Side-chain replacements in a nanobody modelled against a STAS/SEC14 domain-containing protein

The target was a STAS/SEC14 domain-containing protein from an Anaerolineae bacterium.

Target sequence: MTNDPMTAPTRTVIVKAGYRRERLPGNILIMRLLDSQRESLDAWYEDCCKCMSAWRPGRRLRYLHDIRHAEYITPYATERVIRVLAKMRQLPVTDGRGAILLQTPALGSVLGTFFKRRTYANWQVQFFNDEHEAIRWLEW

Starting nanobody, numbered sequentially along the chain: QVQLQESGGGLVQPGGSLRLSCAASGDISRFDLMGWYRQSPGKQRELVATIISDGNTYHVYSVKGRFTISRENAKNAWYLQMNSLKPEDTGVYYCHAWDGGLPQSWGQGTQVTVSS

In silico complex, binder last:
């Protein structure tokens, strides 16, 4: 399979409850939550674990998490997020970028606190309200 | 493990005010986040407001302008001032704290009932 975006490679779509996953050129994974239901969060969590288990040293990480429709914060959601972060911390990433796409800028300031203990010089997390800007940043 | 205890709940008429307090058994300067959640019958517990270690605050849209979170590090406590209360604000209110790990810290809850 070619990764050349100019030749229009096939996009993989995972659909389970309110969770969707797409793949773009450059191995950019788009993980969309269309709602905050537990079934959707579980599908997101399971797919994150699967993607991290398939990752190999030397590969870059490029994830976009679209939570524009899932900004309803519950203890269940925060526990899932904390567990994903704990798993990502165990990966020997040398080149990583995670984009969080959300509607509410003030929420990004609070969510940034969750990432303070997980950030190393070799991977970064940023918050966006525009999908195209997020994808452009992930292409670096 | 730090223990959290809420106080200040009760029955109040629409338009009234309440002040919730969360007392911690230890030094709250260790927490990255301190906040309040609420749970209405048949619904999930949901975030109401949070204050982070640098003093910045976040309030969900439904309470912004009516509720104010604050803290007193010297008293190991944080507060939720609730003004202009509405029947929709009825629920059990829980204080919450997080220090970067698991498990997260929770109080046992205090009932707030807004009815005429």
């Amino acid at each position: 399979m070619t990764n050349d975006p100019m030749t229009a490679p096939t996009r993989t779509v995972i659909v389970k409850a309110g969770y969707r996953r797409e793949r773009l050129p450059g191995n950019i994974l788009i993980m969309r939550l269309l709602d905050s239901q537990r079934e959707s969060l579980d599908a997101w969590y399971e797919d994150c674990c699967k993607c991290m288990s398939a990752w190999r040293p030397g590969r870059r990480l490029r994830y976009l998490h679209d939570i524009r429709h899932a900004e309803y914060i519950t203890p269940y959601a925060t526990e899932r997020v904390i567990r994903v972060l704990a798993k990502m911390r165990q990966l020997p990433v040398t080149d990583g970028r995670g984009a969080i796409l959300l509607q509410t800028p003030a929420l990004g300031s609070v969510l940034g606190t969750f990432f303070k203990r997980r950030t190393y010089a070799n991977w970064q997390v940023q918050f966006f309200n525009d999908e195209h800007e997020a994808i452009r940043w992930l292409e670096w | 493990q730090v223990q959290l205890q809420e106080s200040g709940g009760g029955l109040v008429q629409p338009g009234g005010s309440l002040r919730l307090s969360c007392a911690a058994s230890g030094d709250i300067s260790r927490f990255d986040l301190m906040g309040w959640y609420r749970q209405s019958p048949g619904k999930q517990r949901e975030l109401v407001a949070t204050i982070i270690s640098d003093g910045n605050t976040y309030h969900v849209y439904s309470v912004k302008g009516r509720f104010t979170i604050s803290r007193e590090n010297a008293k190991n406590a944080w507060y939720l001032q609730m003004n202009s209360l509405k029947p929709e604000d009825t629920g059990v209110y829980y204080c919450h704290a997080w220090d970067g790990g698991l498990p997260q810290s929770w109080g046992q809850g205090t009932q707030v009932t807004v009815s005429s």

All structures and outcomes here were computed, with prediction rather than assay deciding each comparison.

1. G100R placed a long, positively charged side chain in the binder's CDR3, where Gly100 had only grazed the target's Arg117. Predicted binding was far worse than that of the starting design, which remained the template. The mutant could not be placed reliably on the target. Crowding and repulsion near Arg117 were both plausible causes.

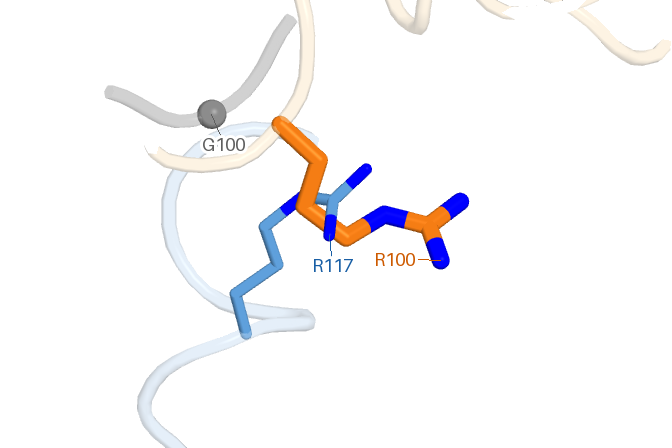
G100R laid onto the template's pose near target Arg117, with the old residue in gray, the new in orange and the target's residues in blue. Each close-up shows one of several predicted models, with close polar atoms joined by dashes; the description keeps to bonds found in a majority of the models.

2. L33F/I52T/G101D altered all three binding loops. Leu33 in CDR1 had rested against the target's helical Thr113 and Phe114, Ile52 in CDR2 had brushed Val110 and Thr113, and Gly101 in CDR3 had no lasting partner. Against the template, this mutant won on predicted affinity and took its place. Phe33 lay against target Val110 and Phe114, and Thr52 settled onto Val110 and Thr113. Nearby, binder Asp54, Asn56 and Tyr58 gained contacts with target Thr113, Ser109 and Thr104, respectively, although binder Gln104 lost its own. Asp101 found no steady partner. A closer fit along the helix probably helped, but this comparison could not apportion the credit.

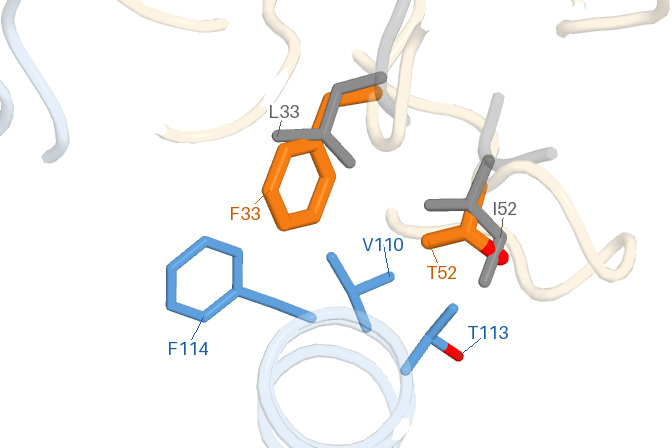
L33F and I52T beside target Val110, Thr113 and Phe114.

3. W98I removed a large CDR3 ring that had lain against the target's Thr78, Ile82 and Phe114. The replacement left the modelled stability of the complex about unchanged, and the template was kept. Ile98 made only glancing contacts, and binder Leu102 parted from target Ile82. New polar interactions, including a salt bridge from binder Asp101 to target Arg89, may have offset the lost packing.

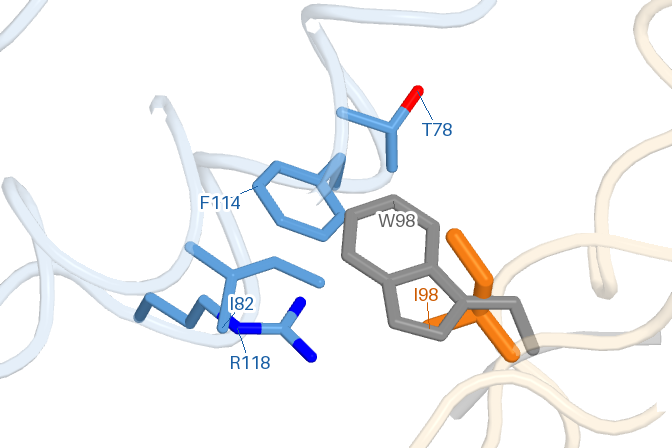
W98I with target Thr78, Ile82, Phe114 and Arg118.

4. D32N/D99R/G100P changed three binder residues near the target's Arg117 and Arg118. Asp32 in CDR1 had formed salt bridges with both. In CDR3, Asp99 had made a backbone hydrogen bond to Arg118, and Gly100 had skimmed target Ile82, Phe114 and Arg118. Under these replacements, computed affinity went down sharply, and no dependable binding geometry emerged. Removing two negative charges and adding a positive one probably suited this basic patch poorly, and proline may have strained the loop, but the effects were not separated.

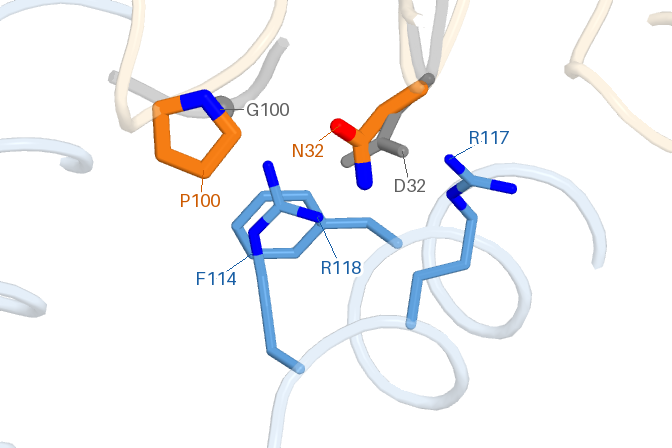
D32N and G100P laid onto the template's pose, with target Phe114, Arg117 and Arg118.

5. Y58V shortened a CDR2 side chain that had covered the target's loop residue Thr104 and helical Ala106, Leu107 and Val110. The mutant showed greatly reduced binding in the prediction, and its position on the target was uncertain. Valine was nonpolar but presumably too short to span the surface beneath the tyrosine ring.

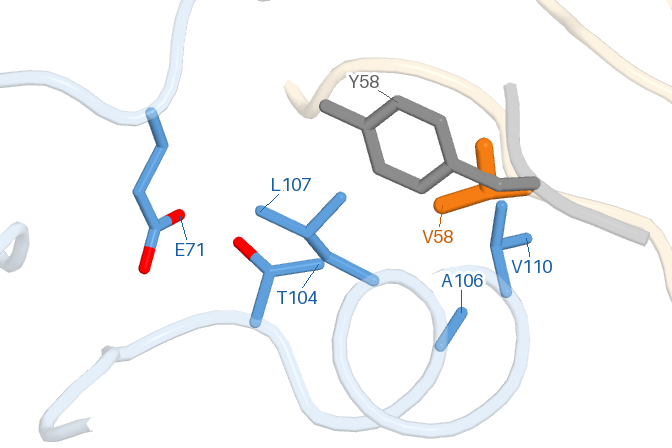
Y58V with target Glu71, Thr104, Ala106, Leu107 and Val110.

6. Y58H exchanged the same binder tyrosine, lying over target Thr104, Ala106, Leu107 and Val110, for another aromatic residue. Binding was predicted to be far worse than that of the template, with no trustworthy arrangement of the complex. Aromatic character alone seemed insufficient, perhaps because the smaller, more polar imidazole was a poor match for this largely nonpolar patch.

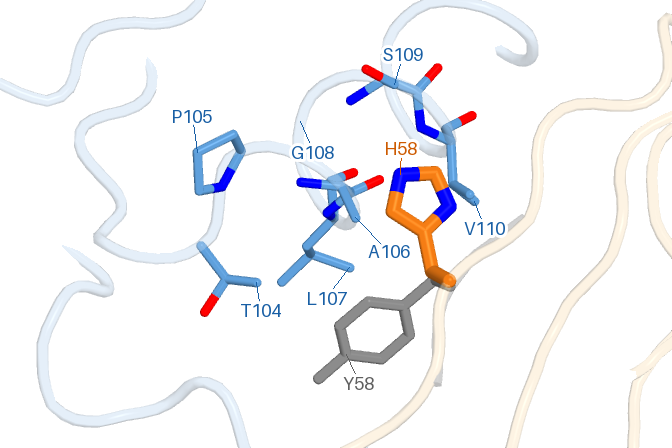
Y58H laid onto the template's pose beside target residues Thr104 through Val110.

7. G100F added an aromatic side chain where the binder's glycine had lightly touched target Ile82, Phe114 and Arg118. Against the template, the mutant lost on predicted affinity. Yet Phe100 packed against target Leu85, Ala86, Arg89 and Phe114, and binder Gln104 regained target Ile82, so the contacts did not explain the loss. Together with the arginine result, this suggested that the loop needed glycine's small size or backbone freedom.

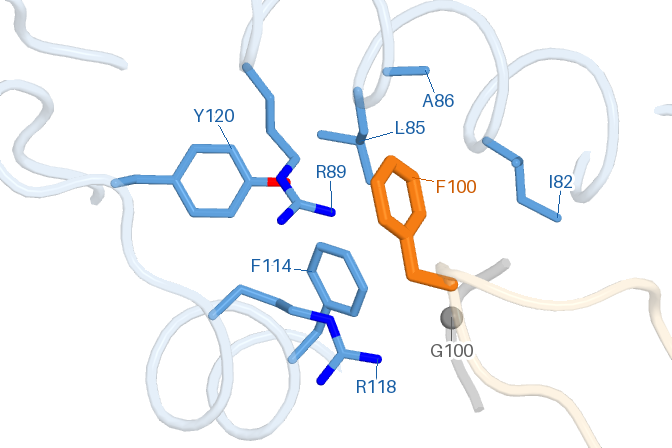
G100F among target Ile82, Leu85, Ala86, Arg89 and Phe114.

8. W98T put a small polar residue in place of the CDR3 tryptophan that had contacted target Thr78, Ile82 and Phe114. The replacement stabilized the modelled complex and was carried into the template. Thr98 itself only grazed Ile82. However, the binder's framework Tyr37 gained a hydrogen bond to target Thr78, its Asp32 met target Thr113, and its Asp101 formed a salt bridge with target Arg89. That bridge had also appeared with isoleucine, without net benefit. Threonine's advantage may therefore have lain in allowing the Tyr37 bond while leaving binder Leu102 against target Ile82.

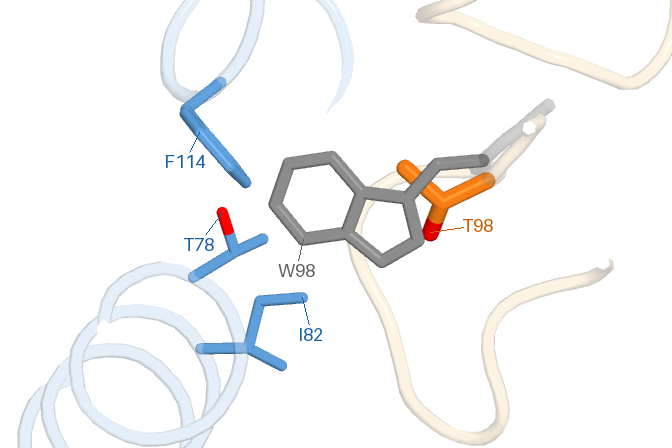
W98T with target Thr78, Ile82 and Phe114.

9. Y58D introduced a carboxylate where the binder's ring had rested on target Thr104, Ala106, Leu107 and Val110. Expected affinity fell steeply, and the mutant had no well-defined placement. Aspartate probably gave up the ring's packing while adding the cost of stripping water from a charge beside nonpolar residues.

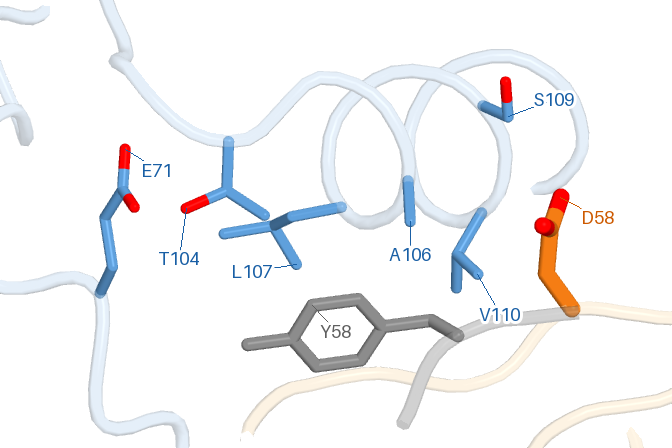
Y58D with target Glu71, Thr104, Ala106, Leu107, Ser109 and Val110.

10. F33L restored the starting leucine in CDR1, where phenylalanine had by then engaged target Val110, Thr113 and Phe114. The mutant showed reduced predicted binding. Leu33 retained only Phe114, and new hydrogen bonds elsewhere, such as that from binder Glu46 to target Tyr72, did not make up the difference. This reversal isolated one replacement from the second mutant and supported a contribution from Phe33, probably through its broader coverage of the helix.

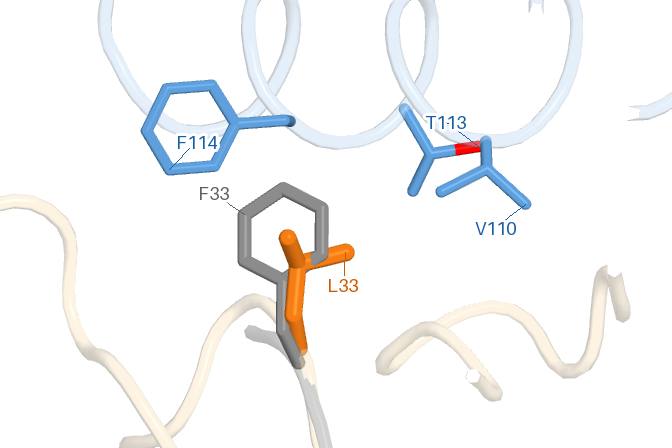
F33L beside target Val110, Thr113 and Phe114.

11. D32E/F33M/T52I altered three binder residues that had all touched the target's Thr113. Asp32 had also paired with target Arg117, Phe33 had covered Val110 and Phe114, and Thr52 had met Val110. Computed binding was far worse than that of the template. Glu32 kept the salt bridge and Ile52 kept both partners, but Met33 reached only Phe114. Binder Thr50, Asp54 and Asn56 lost their respective contacts with target Val110, Lys116 and Ser109. CDR2 appeared to sit less snugly, though no single replacement could be blamed.

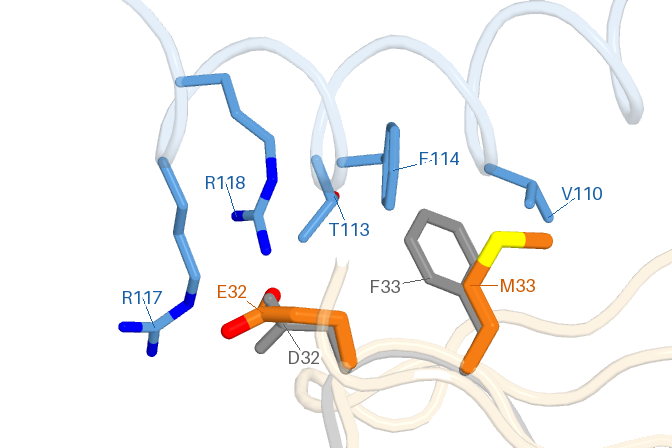
D32E and F33M with target Val110, Thr113, Phe114, Arg117 and Arg118.

12. L102M substituted an unbranched chain for the CDR3 leucine that had lain against target Glu79, Ile82 and Arg83. Against the template, the mutant lost heavily on predicted affinity. Met102 kept Glu79 and Ile82 but not Arg83. The hydrogen bond from binder Tyr37 to target Thr78 also vanished, and binder Asp32 and Phe33 left target Thr113. Despite some new contacts elsewhere, the flexible methionine may have seated the binder less well than leucine did.

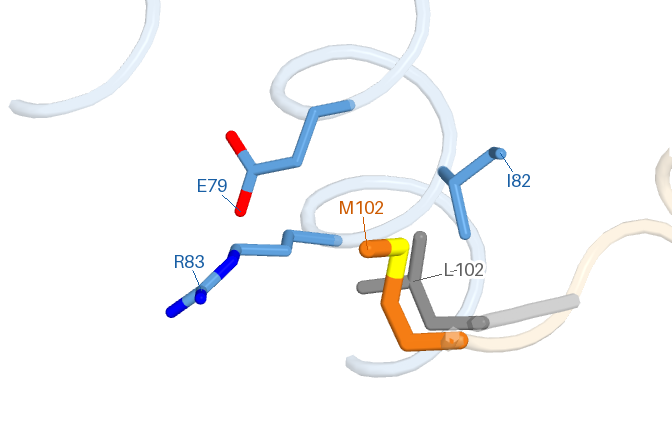
L102M with target Glu79, Ile82 and Arg83.

13. T52F enlarged the CDR2 residue that had fitted against target Val110 and Thr113. The replacement was predicted to destabilize the complex severely, and no reliable bound structure was obtained. A phenyl ring was probably too bulky for a site where the binder approached the helix so closely.

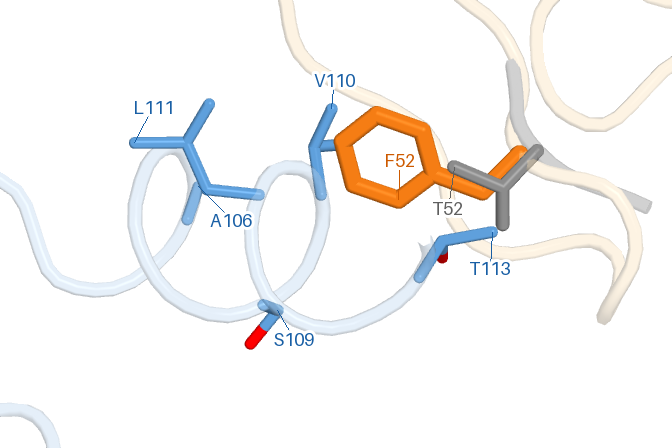
T52F laid onto the template's pose, with target Ala106, Ser109, Val110, Leu111 and Thr113.

14. D54Q neutralized and lengthened a CDR2 residue that had formed a salt bridge with the target's Lys116. Modelled affinity held roughly steady, and the template kept its aspartate. Gln54 lay against Lys116 and hydrogen-bonded to target Thr113, while binder Gln44 gained contact with target Thr74. These neutral interactions apparently made up for the charge pair.

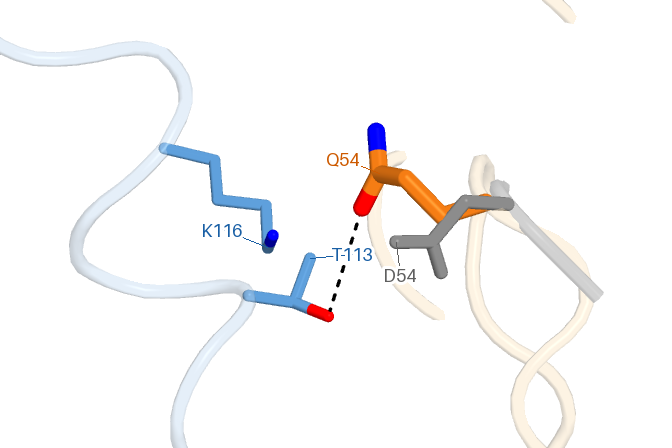
D54Q with target Thr113 and Lys116.

15. Y58L set an aliphatic side chain in place of the binder's ring over target Thr104, Ala106, Leu107 and Val110. The mutant showed reduced binding in the calculation. Leu58 touched only Ala106, and binder Tyr37 lost its hydrogen bond to target Thr78. The penalty was milder than those for valine, histidine and aspartate, suggesting that a sizeable nonpolar group could do part of tyrosine's work, though without its reach.

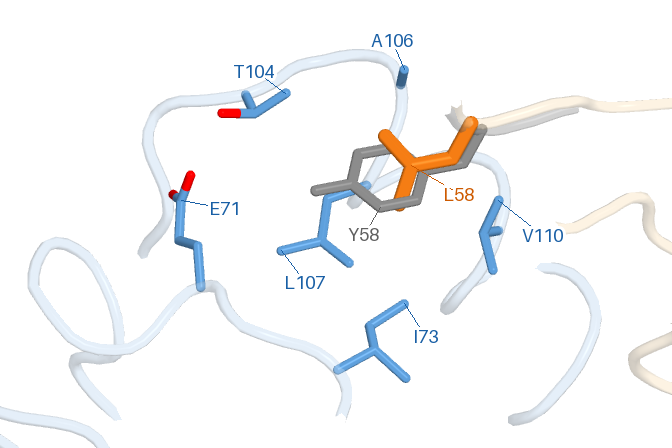
Y58L with target Glu71, Ile73, Thr104, Ala106, Leu107 and Val110.

16. L102I moved the branch point of the CDR3 side chain that had contacted target Glu79, Ile82 and Arg83. Predicted binding was worse than that of the template. Ile102 held Ile82 and Arg83 but lost Glu79, and the salt bridge between binder Asp101 and target Arg89 disappeared. As with methionine, similar size and hydrophobicity were not enough, which pointed to a preference for leucine's shape.

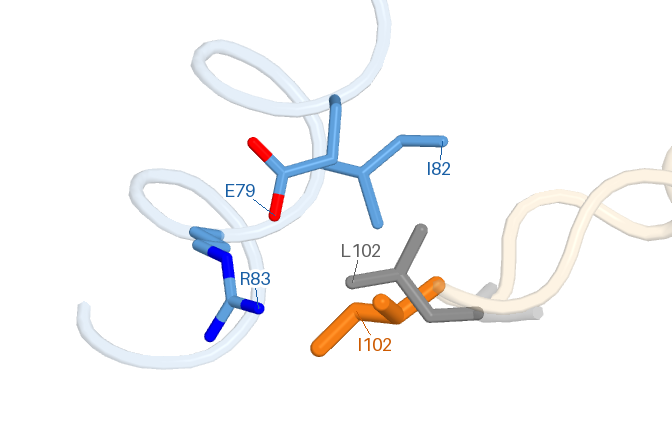
L102I with target Glu79, Ile82 and Arg83.

17. P103R replaced a CDR3 proline that had made no persistent contact with the target. The mutant won on predicted affinity and became the template. Arg103 had no steady partner either, but binder Gly100 gained a backbone hydrogen bond to target Arg89, binder Leu102 reached target Leu85, and binder Gln44 met target Thr74. The binder gave up the Asp101 salt bridge, the Asp99 backbone bond to target Arg118 and the packing of Asp32 against target Arg117. The benefit was probably indirect, with removal of proline's constraint letting the loop settle differently.

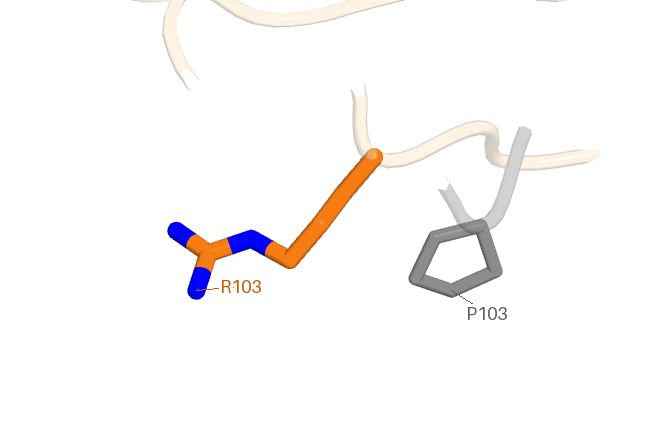
P103R, with no target residue near enough to be drawn.

18. Y58T retained a hydroxyl group but removed the binder's ring from target Thr104, Ala106, Leu107 and Val110. The replacement strongly destabilized the computed complex and left its geometry in doubt. As with the similarly shaped valine, a short, branched side chain presumably could not cover the patch.

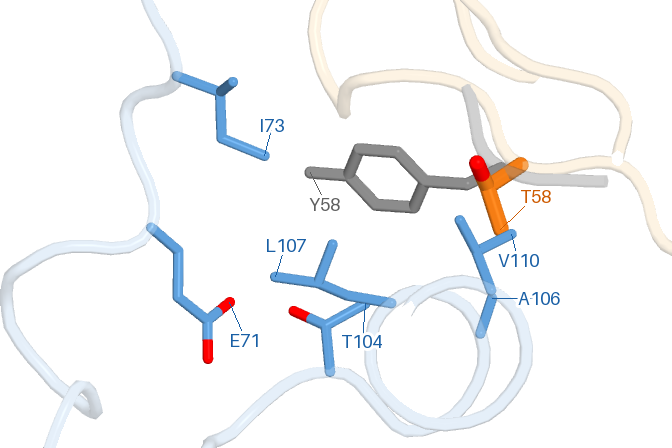
Y58T laid onto the template's pose, with target Glu71, Ile73, Thr104, Ala106, Leu107 and Val110.

The best design of the series was mutant 17, which carried L33F/I52T/W98T/G101D/P103R. It was predicted to bind far better than the starting nanobody, and its interface was modelled with confidence.

Final sequence: QVQLQESGGGLVQPGGSLRLSCAASGDISRFDFMGWYRQSPGKQRELVATITSDGNTYHVYSVKGRFTISRENAKNAWYLQMNSLKPEDTGVYYCHATDGDLRQSWGQGTQVTVSS

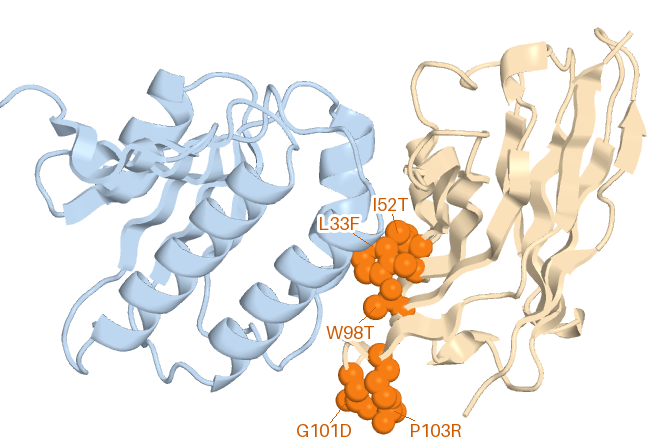
The whole final complex, with the target in pale blue, the binder in pale orange and the side chains that differ from the start as orange spheres.

The predictions favored a binder that covered the target's helical surface from Ala106 to Phe114 with two aromatic rings, Tyr58 and Phe33, and kept a compact residue such as threonine at position 52. Binder Asp32 and Asp54 paired with target Arg117 and Lys116, although glutamine served about equally at 54. In CDR3, the preferred residues were a small, polar Thr98, a flexible Gly100, arginine over proline at 103, and Leu102, which finally lay against target Ile82, Leu85, Ala86, Arg89 and Phe114. The binder's framework residues Tyr37, Gln44 to Leu47 and Trp106 held the target's Tyr72 to Thr78 stretch, including a backbone hydrogen bond from Leu47 to target Ile73, but these positions were never varied.

The predictions disfavored smaller side chains at binder positions 33 and 58, bulk at 52 or 100, and even close relatives of leucine at 102. Mutants that added positive charge near the target's Arg117 and Arg118 also fared badly. Extra contacts at a replaced residue did not guarantee better predicted binding, and two favorable replacements appeared to work mainly through the fit of other residues.